The target is an NAD(P)-binding domain-containing protein from Phytophthora, possibly a single domain of it.

Target sequence: MVKFVLMGAGGNVGGAAADFAVDLVKPEDQLVFASSNLDNVSAEKLAHWRSKGVEVVSASYDDLDSMRKAFEGADAVATISTWLIGDRRRNQIKNALDLAKEMGVKRFCYTSGAGAGVKAETEEDIPFLLRDHHYIEQLSFASGLQYNIQRNCLYAELSVR

Starting minibinder: QTLVFPGGKLSFEAEVELSDEELAKKVIEKVLKKAEAKLAGKKIETKKDAQKVMGLVTILLFLEATEAEAEAQ

Modelled complex:
Amino acid sequence: MVKFVLMGAGGNVGGAAADFAVDLVKPEDQLVFASSNLDNVSAEKLAHWRSKGVEVVSASYDDLDSMRKAFEGADAVATISTWLIGDRRRNQIKNALDLAKEMGVKRFCYTSGAGAGVKAETEEDIPFLLRDHHYIEQLSFASGLQYNIQRNCLYAELSVR
Amino acid sequence: QTLVFPGGKLSFEAEVELSDEELAKKVIEKVLKKAEAKLAGKKIETKKDAQKVMGLVTILLFLEATEAEAEAQ
């Protein structure tokens, strides 16, 4: 039995991950969906997730007590990058990573961006919008936890539709 | 890994750590096969479609890597 925690389930990417997860998870395993913005999730979707046996909780990267509750007994935690560029985003994800380590989580996952894995001697060598992702990747690599770093890039050719 | 669709393309790469490097390769291969099967015949035309693919790949890697490591222990 494995317990999975998905942070960011109220967002676009995280919500899609949550929707797929309810049909992909093994019956003997547990899912917890956590988000600070559950008010953005329809009552029908919340009911659907709960009908599949998922625990849905309110949790914020900025509220350690809420995350501690969400991470209780977790084997793996997945985090989705936030929209707050700079120290705020770095601290939010660092809070989750440090807490996961404290609570005995084995695997930490973060959605990063394409290009964030560049080797750079100084932060100024990294494109501004990727600096937080690069920082968080380095924290993850050095954490002692096993990790998934997924770097996504959507090339903007969608306007051809 | 790059997924091409009529309105553009979505690329992603992953650094997935497992206790055994060969196990990590098998996990990635399994995730790609499952993702392709889940997306077979579906059109990815909008930004929202691409976000769904991102979510699918993210959750498949998350579930498969964690489970593969637990089984190897």
């Amino acid at each position: 039995m494995v317990k999975f925690v998905l942070m960011g389930a109220g967002g676009n990417v995280g919500g899609a991950a949550a929707d797929f997860a309810v049909d992909l998870v093994k019956p003997e395993d547990q899912l917890v969906f956590a988000s600070s913005n559950l008010d953005n999730v329809s009552a029908e979707k919340l009911a659907h997730w709960r009908s599949k046996g998922v625990e849905v909780v309110s949790a914020s990267y900025d509220d350690l007590d809420s995350m501690r509750k969400a991470f209780e007994g977790a084997d793996a935690v997945a985090t989705i990058s936030t929209w707050l560029i700079g120290d705020r985003r770095r601290n939010q994800i660092k809070n989750a990573l440090d807490l996961a380590k404290e609570m005995g989580v084995k695997r930490f996952c973060y959605t990063s961006g394409a290009g964030a894995g560049v080797k750079a001697e100084t932060e100024e060598d990294i494109p501004f919008l990727l600096r937080d992702h690069h920082y968080i990747e380095q924290l993850s690599f050095a954490s002692g936890l096993q990790y998934n770093i997924q770097r996504n890039c959507l090339y903007a050719e969608l306007s051809v539709r | 890994q790059t997924l091409v669709f009529p309105g553009g393309k979505l690329s992603f790469e992953a650094e997935v750590e497992l206790s055994d490097e060969e196990l990590a390769k098998k996990v990635i291969e399994k995730v790609l096969k499952k993702a392709e099967a889940k997306l077979a015949g579906k059109k990815i035309e909008t930004k929202k479609d691409a976000q769904k693919v991102m979510g699918l790949v993210t959750i498949l890697l998350f579930l498969e890597a964690t489970e593969a490591e637990a089984e190897a222990q």

Nothing here is measured: every structure and outcome is a computed prediction.

Q: Could asparagine in place of the binder's Glu15, with alanine in place of Leu63, tighten its hold on the target?

A: No, the predicted hold is looser. On the binder's strand, Asn15 keeps a backbone hydrogen bond to target Ile149 but loses the glutamate's salt bridge to target Arg151 and contact with Phe141. On the second helix, Ala63 no longer reaches target Phe4 and Leu24. Either loss could matter, and the starting design remains the current lead.

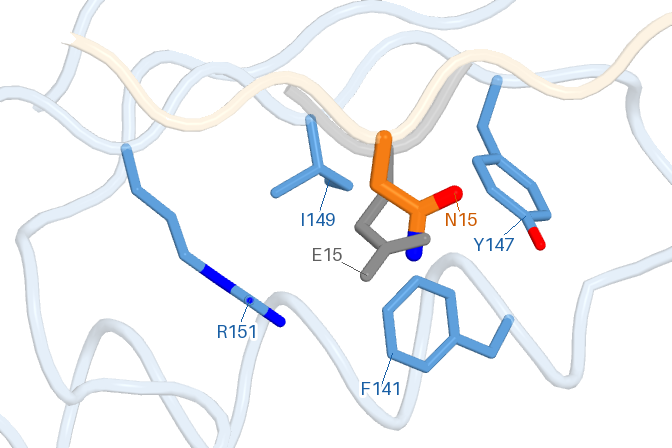
Asparagine in place of Glu15 near target Phe141, Ile149 and Arg151, with the old side chain gray, the new one orange and target residues blue. Throughout, dashed lines are the polar contacts of just the one model drawn; the description keeps to bonds found in a majority of the models.

Q: Would leucine in place of Lys52 and isoleucine in place of Thr66 improve on the current lead?

A: No, the predicted change is lateral, and neither swap is kept. Both sit on the second helix. Position 52 trades target Ala16 for Phe20, while Ile66 adds target Val2 and Arg107 to the threonine's Phe4 and Ala76. Binder Glu71 loses its salt bridge to target Lys26, perhaps offsetting the extra packing.

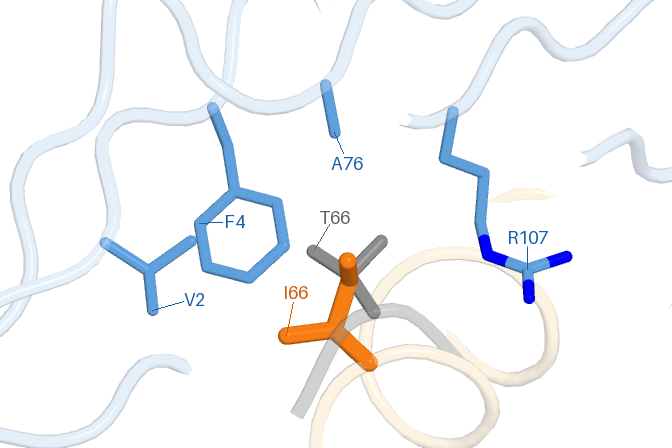
Isoleucine in place of Thr66, with target Val2, Phe4, Ala76 and Arg107.

Q: Does a mutant with glutamine in place of Leu63 outperform the current lead at binding?

A: No, it is predicted to underperform and is dropped. Gln63 still meets target Phe4 but loses Leu24. As the only swap, it accounts for the decline, probably because a polar amide suits this greasy patch less well than leucine.

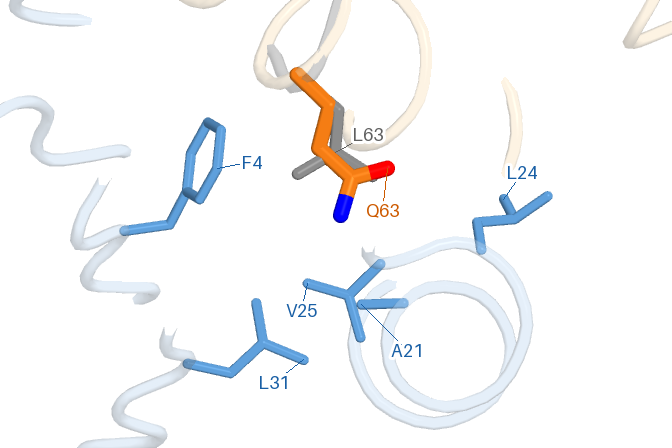
Glutamine in place of Leu63, with target Phe4, Leu24 and Val25.

Q: Should I expect aspartate in place of Val16 and glutamine in place of Thr66 to leave binding intact, or change it?

A: Expect a change for the worse, so neither stays. Val16 rests against target Asn148; aspartate hydrogen-bonds to it and forms a salt bridge with target Arg107. Gln66 also bonds to Arg107, trading target Ala76 for Val2. However, binder Glu17 and Leu61 lose backbone hydrogen bonds to target Arg107 and Asn148, respectively. The new polar links may simply displace existing ones.

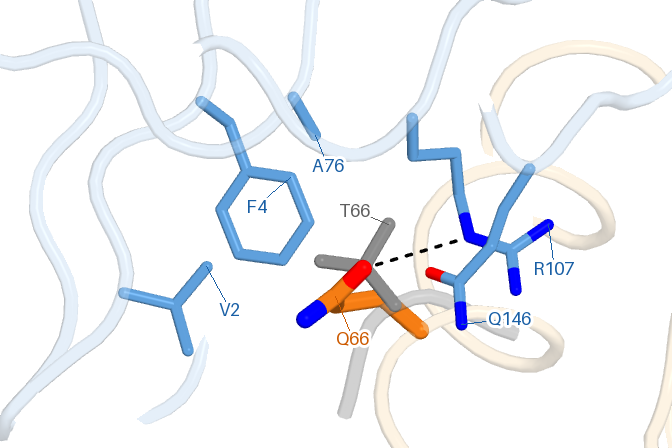
Glutamine in place of Thr66, with target Val2, Phe4, Ala76 and Arg107.

Q: With methionine in place of Lys52 and tyrosine in place of Gly55, would the binder hold on more firmly?

A: No, about as firmly in the model, so the current lead stands. Met52 keeps target Ala16 and adds Phe20. Gly55 only grazes the target's helix, whereas tyrosine lies against its Val13 and Phe20. Meanwhile binder Lys9 and Ser11 lose backbone bonds to target Tyr155 and Cys153, which may cancel the gain.

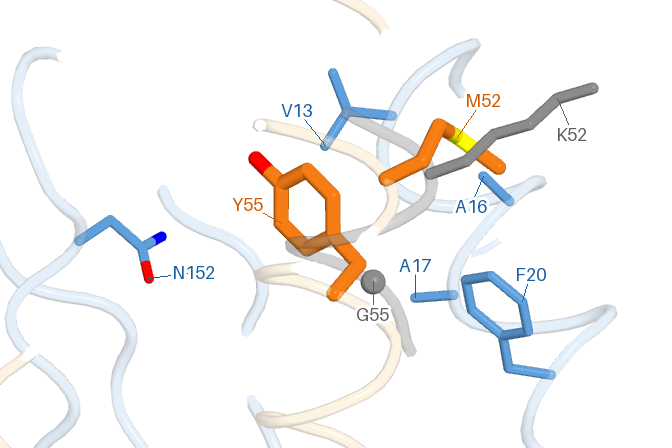
Tyrosine in place of Gly55 and methionine in place of Lys52, with target Val13, Ala16 and Phe20.

Q: Could glutamate in place of Val16 and arginine in place of Phe62 give a tighter hold?

A: No, the predicted hold is far looser, and the mutant is discarded. The model cannot place it reliably, so its contacts are unknown. Phe62 normally nestles among target Phe4, Val5, Ala76, Val77, Ala78 and Cys109. Burying a charge there is probably costly, though losing valine beside target Asn148 may contribute.

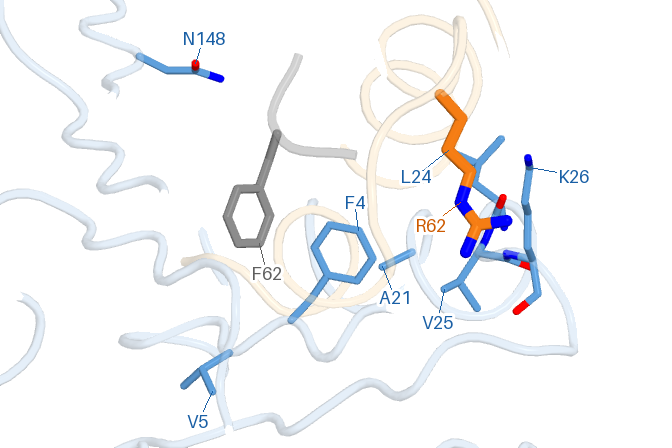
Arginine in place of Phe62, laid onto the earlier design's pose, with target Phe4, Val5 and Asn148.

Q: Would moving to glutamate in place of Gln51 and leucine in place of Phe62 improve on the current lead?

A: Yes, an improvement is predicted, and this mutant becomes the current lead. Glu51 meets target Asn12 and Val13, as glutamine does. Leu62 retains only Phe4 and Ala78 in the target's hydrophobic pocket. Elsewhere, binder Lys9 gains a salt bridge to target Glu157, and Met54 a backbone bond to target Gln150. The smaller leucine may let the helix settle better, but neither swap can be credited alone.

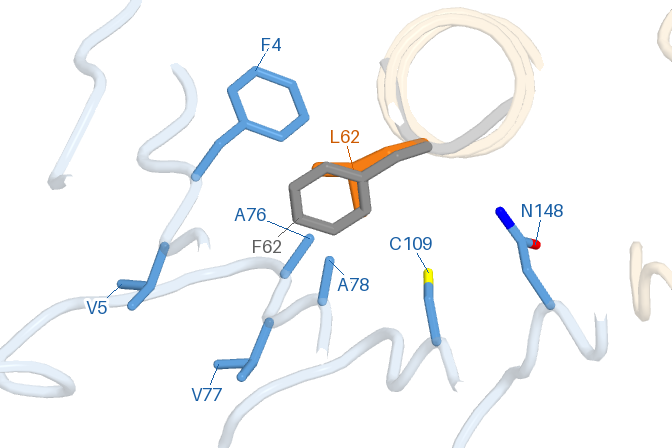
Leucine in place of Phe62, with target Phe4, Ala76, Ala78 and Cys109.

Q: Does the mutant with threonine in place of Ser11 and glutamine in place of Leu63 outperform the current lead?

A: No, it underperforms in the prediction and is set aside. Thr11 preserves the strand's backbone bond to target Cys153. Gln63 exchanges leucine's packing with target Phe4, Leu24 and Val25 for a hydrogen bond to the Leu24 backbone. Given the earlier result with glutamine alone, it is the likelier cause.

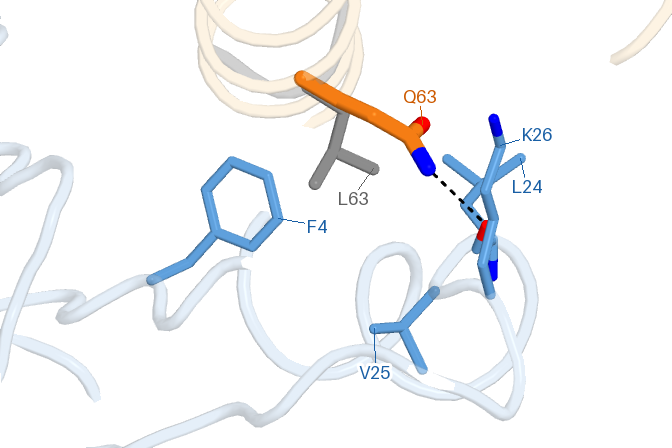
Glutamine in place of Leu63, with target Phe4, Leu24, Val25 and Lys26.

Q: Should I expect isoleucine in place of Ser11 and serine in place of Met54 to change binding?

A: No, expect it to stay intact; the swaps are not adopted. Ile11 keeps the backbone bond to target Cys153 and adds side-chain contact. Ser54 gives up methionine's packing with target Val13, Asn152 and Leu154 but hydrogen-bonds to target Gln150 and Asn152. These polar neighbors may make a small hydroxyl a fair substitute.

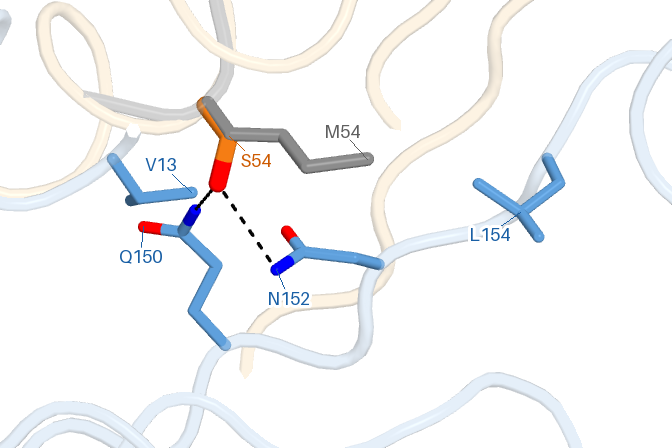
Serine in place of Met54, with target Val13, Gln150, Asn152 and Leu154.

Q: With tyrosine in place of Leu32, would the binder grip the target more firmly?

A: Yes, more firmly by prediction, and the swap joins the current lead. Position 32 lies on the binder's first helix, where neither residue makes lasting contact with the target. Binder Lys47 gains contact with target Arg161, while other peripheral contacts fade. The contacts do not explain the gain; an effect on the binder's own fold is possible.

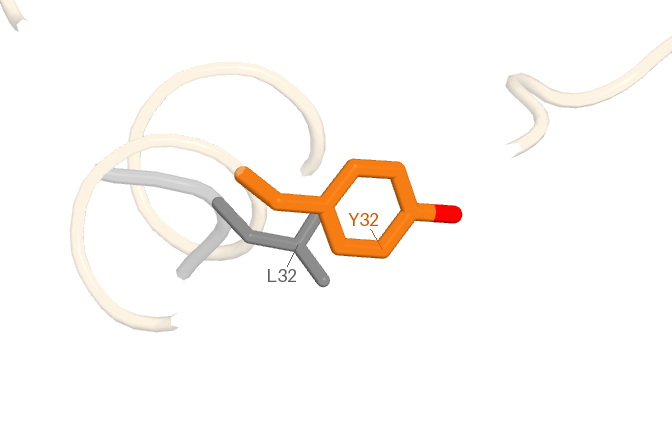
Tyrosine in place of Leu32, with no target residue close enough to draw.

Q: Could isoleucine in place of Lys52 and tyrosine in place of Gln73 tighten the hold?

A: No, the modelled hold is much looser, and both are rejected. Ile52 moves from target Ala16 to Phe20, as leucine does without apparent harm. At the binder's tail, Gln73 only brushes target Gln146, and tyrosine finds no stable partner. These small changes do not explain so large a drop.

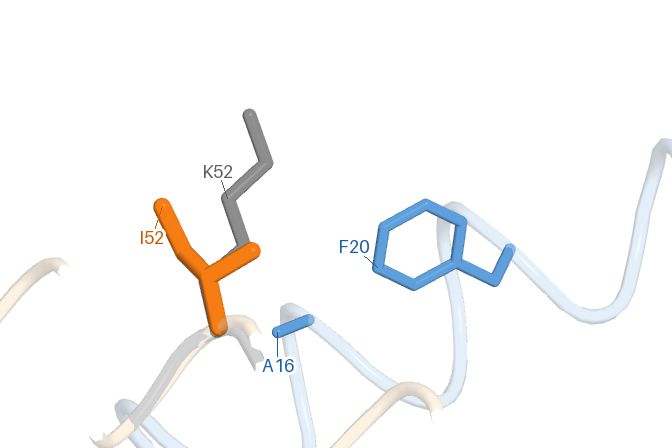
Isoleucine in place of Lys52, with target Ala16 and Phe20.

Q: Would phenylalanine in place of Leu10 and tyrosine in place of Lys52 improve on the current lead?

A: No, it is a sideways step in the model, and neither is kept. On the binder's strand, Leu10 skims target Cys153 and Leu154, while Phe10 presses against target Asn152 and Leu154. Tyr52 leaves target Ala16 for Phe20, and binder Leu62 loses target Ala78. Again, reaching Phe20 from position 52 brings no evident net benefit.

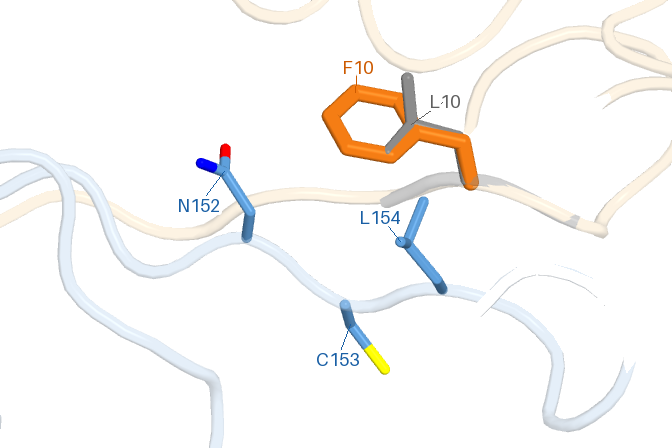
Phenylalanine in place of Leu10, with target Asn152, Cys153 and Leu154.

Q: Does a mutant with lysine in place of Ser11 and asparagine in place of Leu61 bind better than the current lead?

A: No, it is predicted to bind less well and goes no further. The pose shifts: position 11's backbone pairs with target Tyr155 instead of Cys153, and the lysine lies against target Tyr155 and Glu157. On the helix, Asn61 keeps the backbone bond to target Asn148 but loses leucine's contact with Gln150. The slipped strand or the lost packing could be responsible.

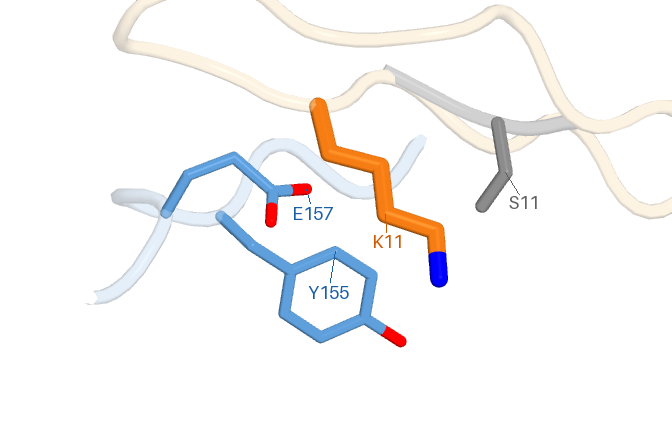
Lysine in place of Ser11, with the old binder laid onto the new pose, near target Tyr155 and Glu157.

Q: Should I expect tyrosine in place of Leu10 and arginine in place of Leu62 to leave binding intact?

A: No, expect a large change for the worse; neither is retained. Tyr10 gains contact with target Leu154 and Ala156 as the pose shifts and the strand changes partners. Arg62 meets target Ala76 and Cys109 as well as leucine's Phe4 and Ala78, and bonds to the target's Val5 backbone. Its charge has no acidic partner there. Both mutants with Arg62 fare very poorly, which implicates it without isolating it.

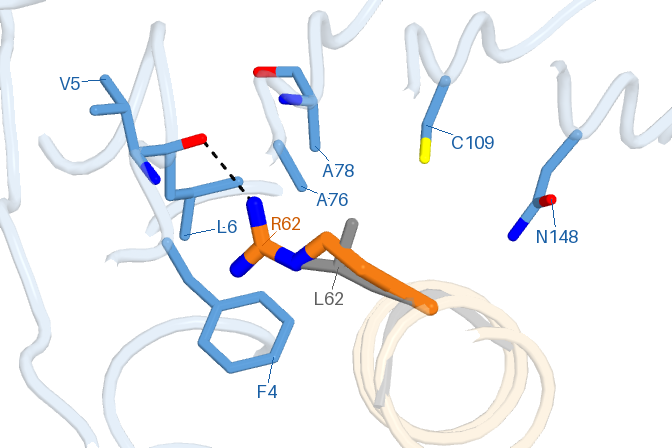
Arginine in place of Leu62, with target Phe4, Val5, Ala76, Ala78 and Cys109.

Q: With leucine in place of Glu51, would the binder hold on more firmly?

A: No, less firmly by prediction, so glutamate stays. Both side chains touch target Asn12 and Val13, but binder Lys9 loses packing with target Tyr155 and Leu158, and Glu15 with target Phe141. The local contacts offer no explanation, though a polar residue may better suit a spot beside asparagine.

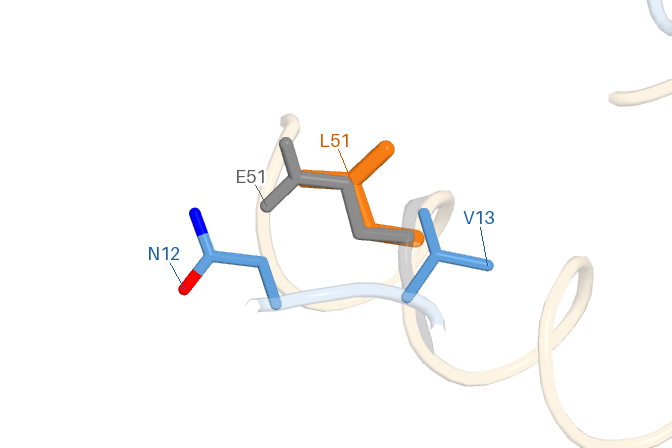
Leucine in place of Glu51, with target Asn12 and Val13.

Q: Could aspartate in place of Glu15 and leucine in place of Glu17 give a tighter hold?

A: No, a looser one is predicted, and the current lead is unchanged. The binder's strand slides along the target's: position 15 pairs with target Arg151 instead of Ile149, and position 17 with Ile149 instead of Tyr147. Asp15 keeps the Arg151 salt bridge. Leu17 takes over contact with target Phe141 but lacks glutamate's links to target Arg107 and Gln146. The original alignment probably fits better.

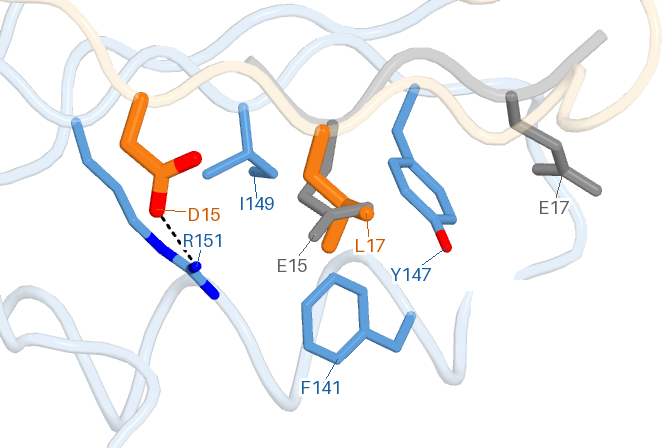
Leucine in place of Glu17 and aspartate in place of Glu15, with the old binder laid onto the new pose, near target Phe141, Tyr147, Ile149 and Arg151.

The best design overall carries tyrosine in place of Leu32, glutamate in place of Gln51 and leucine in place of Phe62. It is predicted to bind far better than the start, with a confidently modelled interface.

Final sequence: QTLVFPGGKLSFEAEVELSDEELAKKVIEKVYKKAEAKLAGKKIETKKDAEKVMGLVTILLLLEATEAEAEAQ

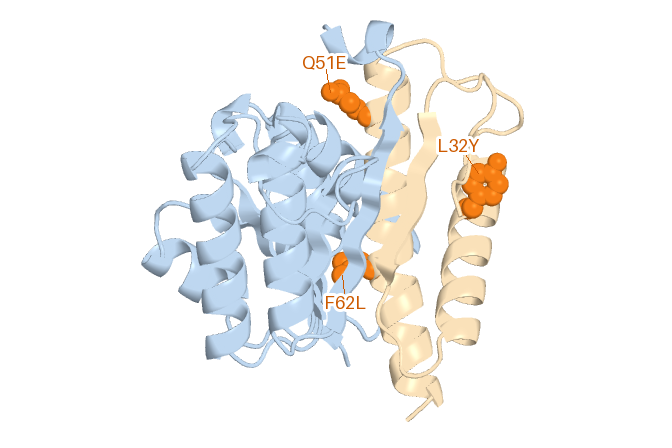
The final complex, with the target pale blue, the binder pale orange and side chains that differ from the start as orange spheres.

The predictions favor a binder whose residues 9 to 17 pair backbone to backbone with the target from Tyr155 to Tyr147. Binder Glu13 and Glu15 supply negative charge to target Arg151, and Lys9 positive charge to Glu157.

On the second helix, they favor leucine at 62 against target Phe4 and Ala78, leucine at 63 against Phe4, Leu24 and Val25, and glutamate over leucine at 51. Binder Leu56, Ile59 and Leu60 cover target Phe20, Ala21 and Leu24, and Thr58 bonds to Gln150, though none of these is varied. Away from the interface, tyrosine is favored at 32.

They disfavor glutamine at 63 and, from paired swaps only, alanine at 63, arginine at 62, acids at 16 and changes that slide the strand. Extra bulk around target Phe20 brings no predicted net gain.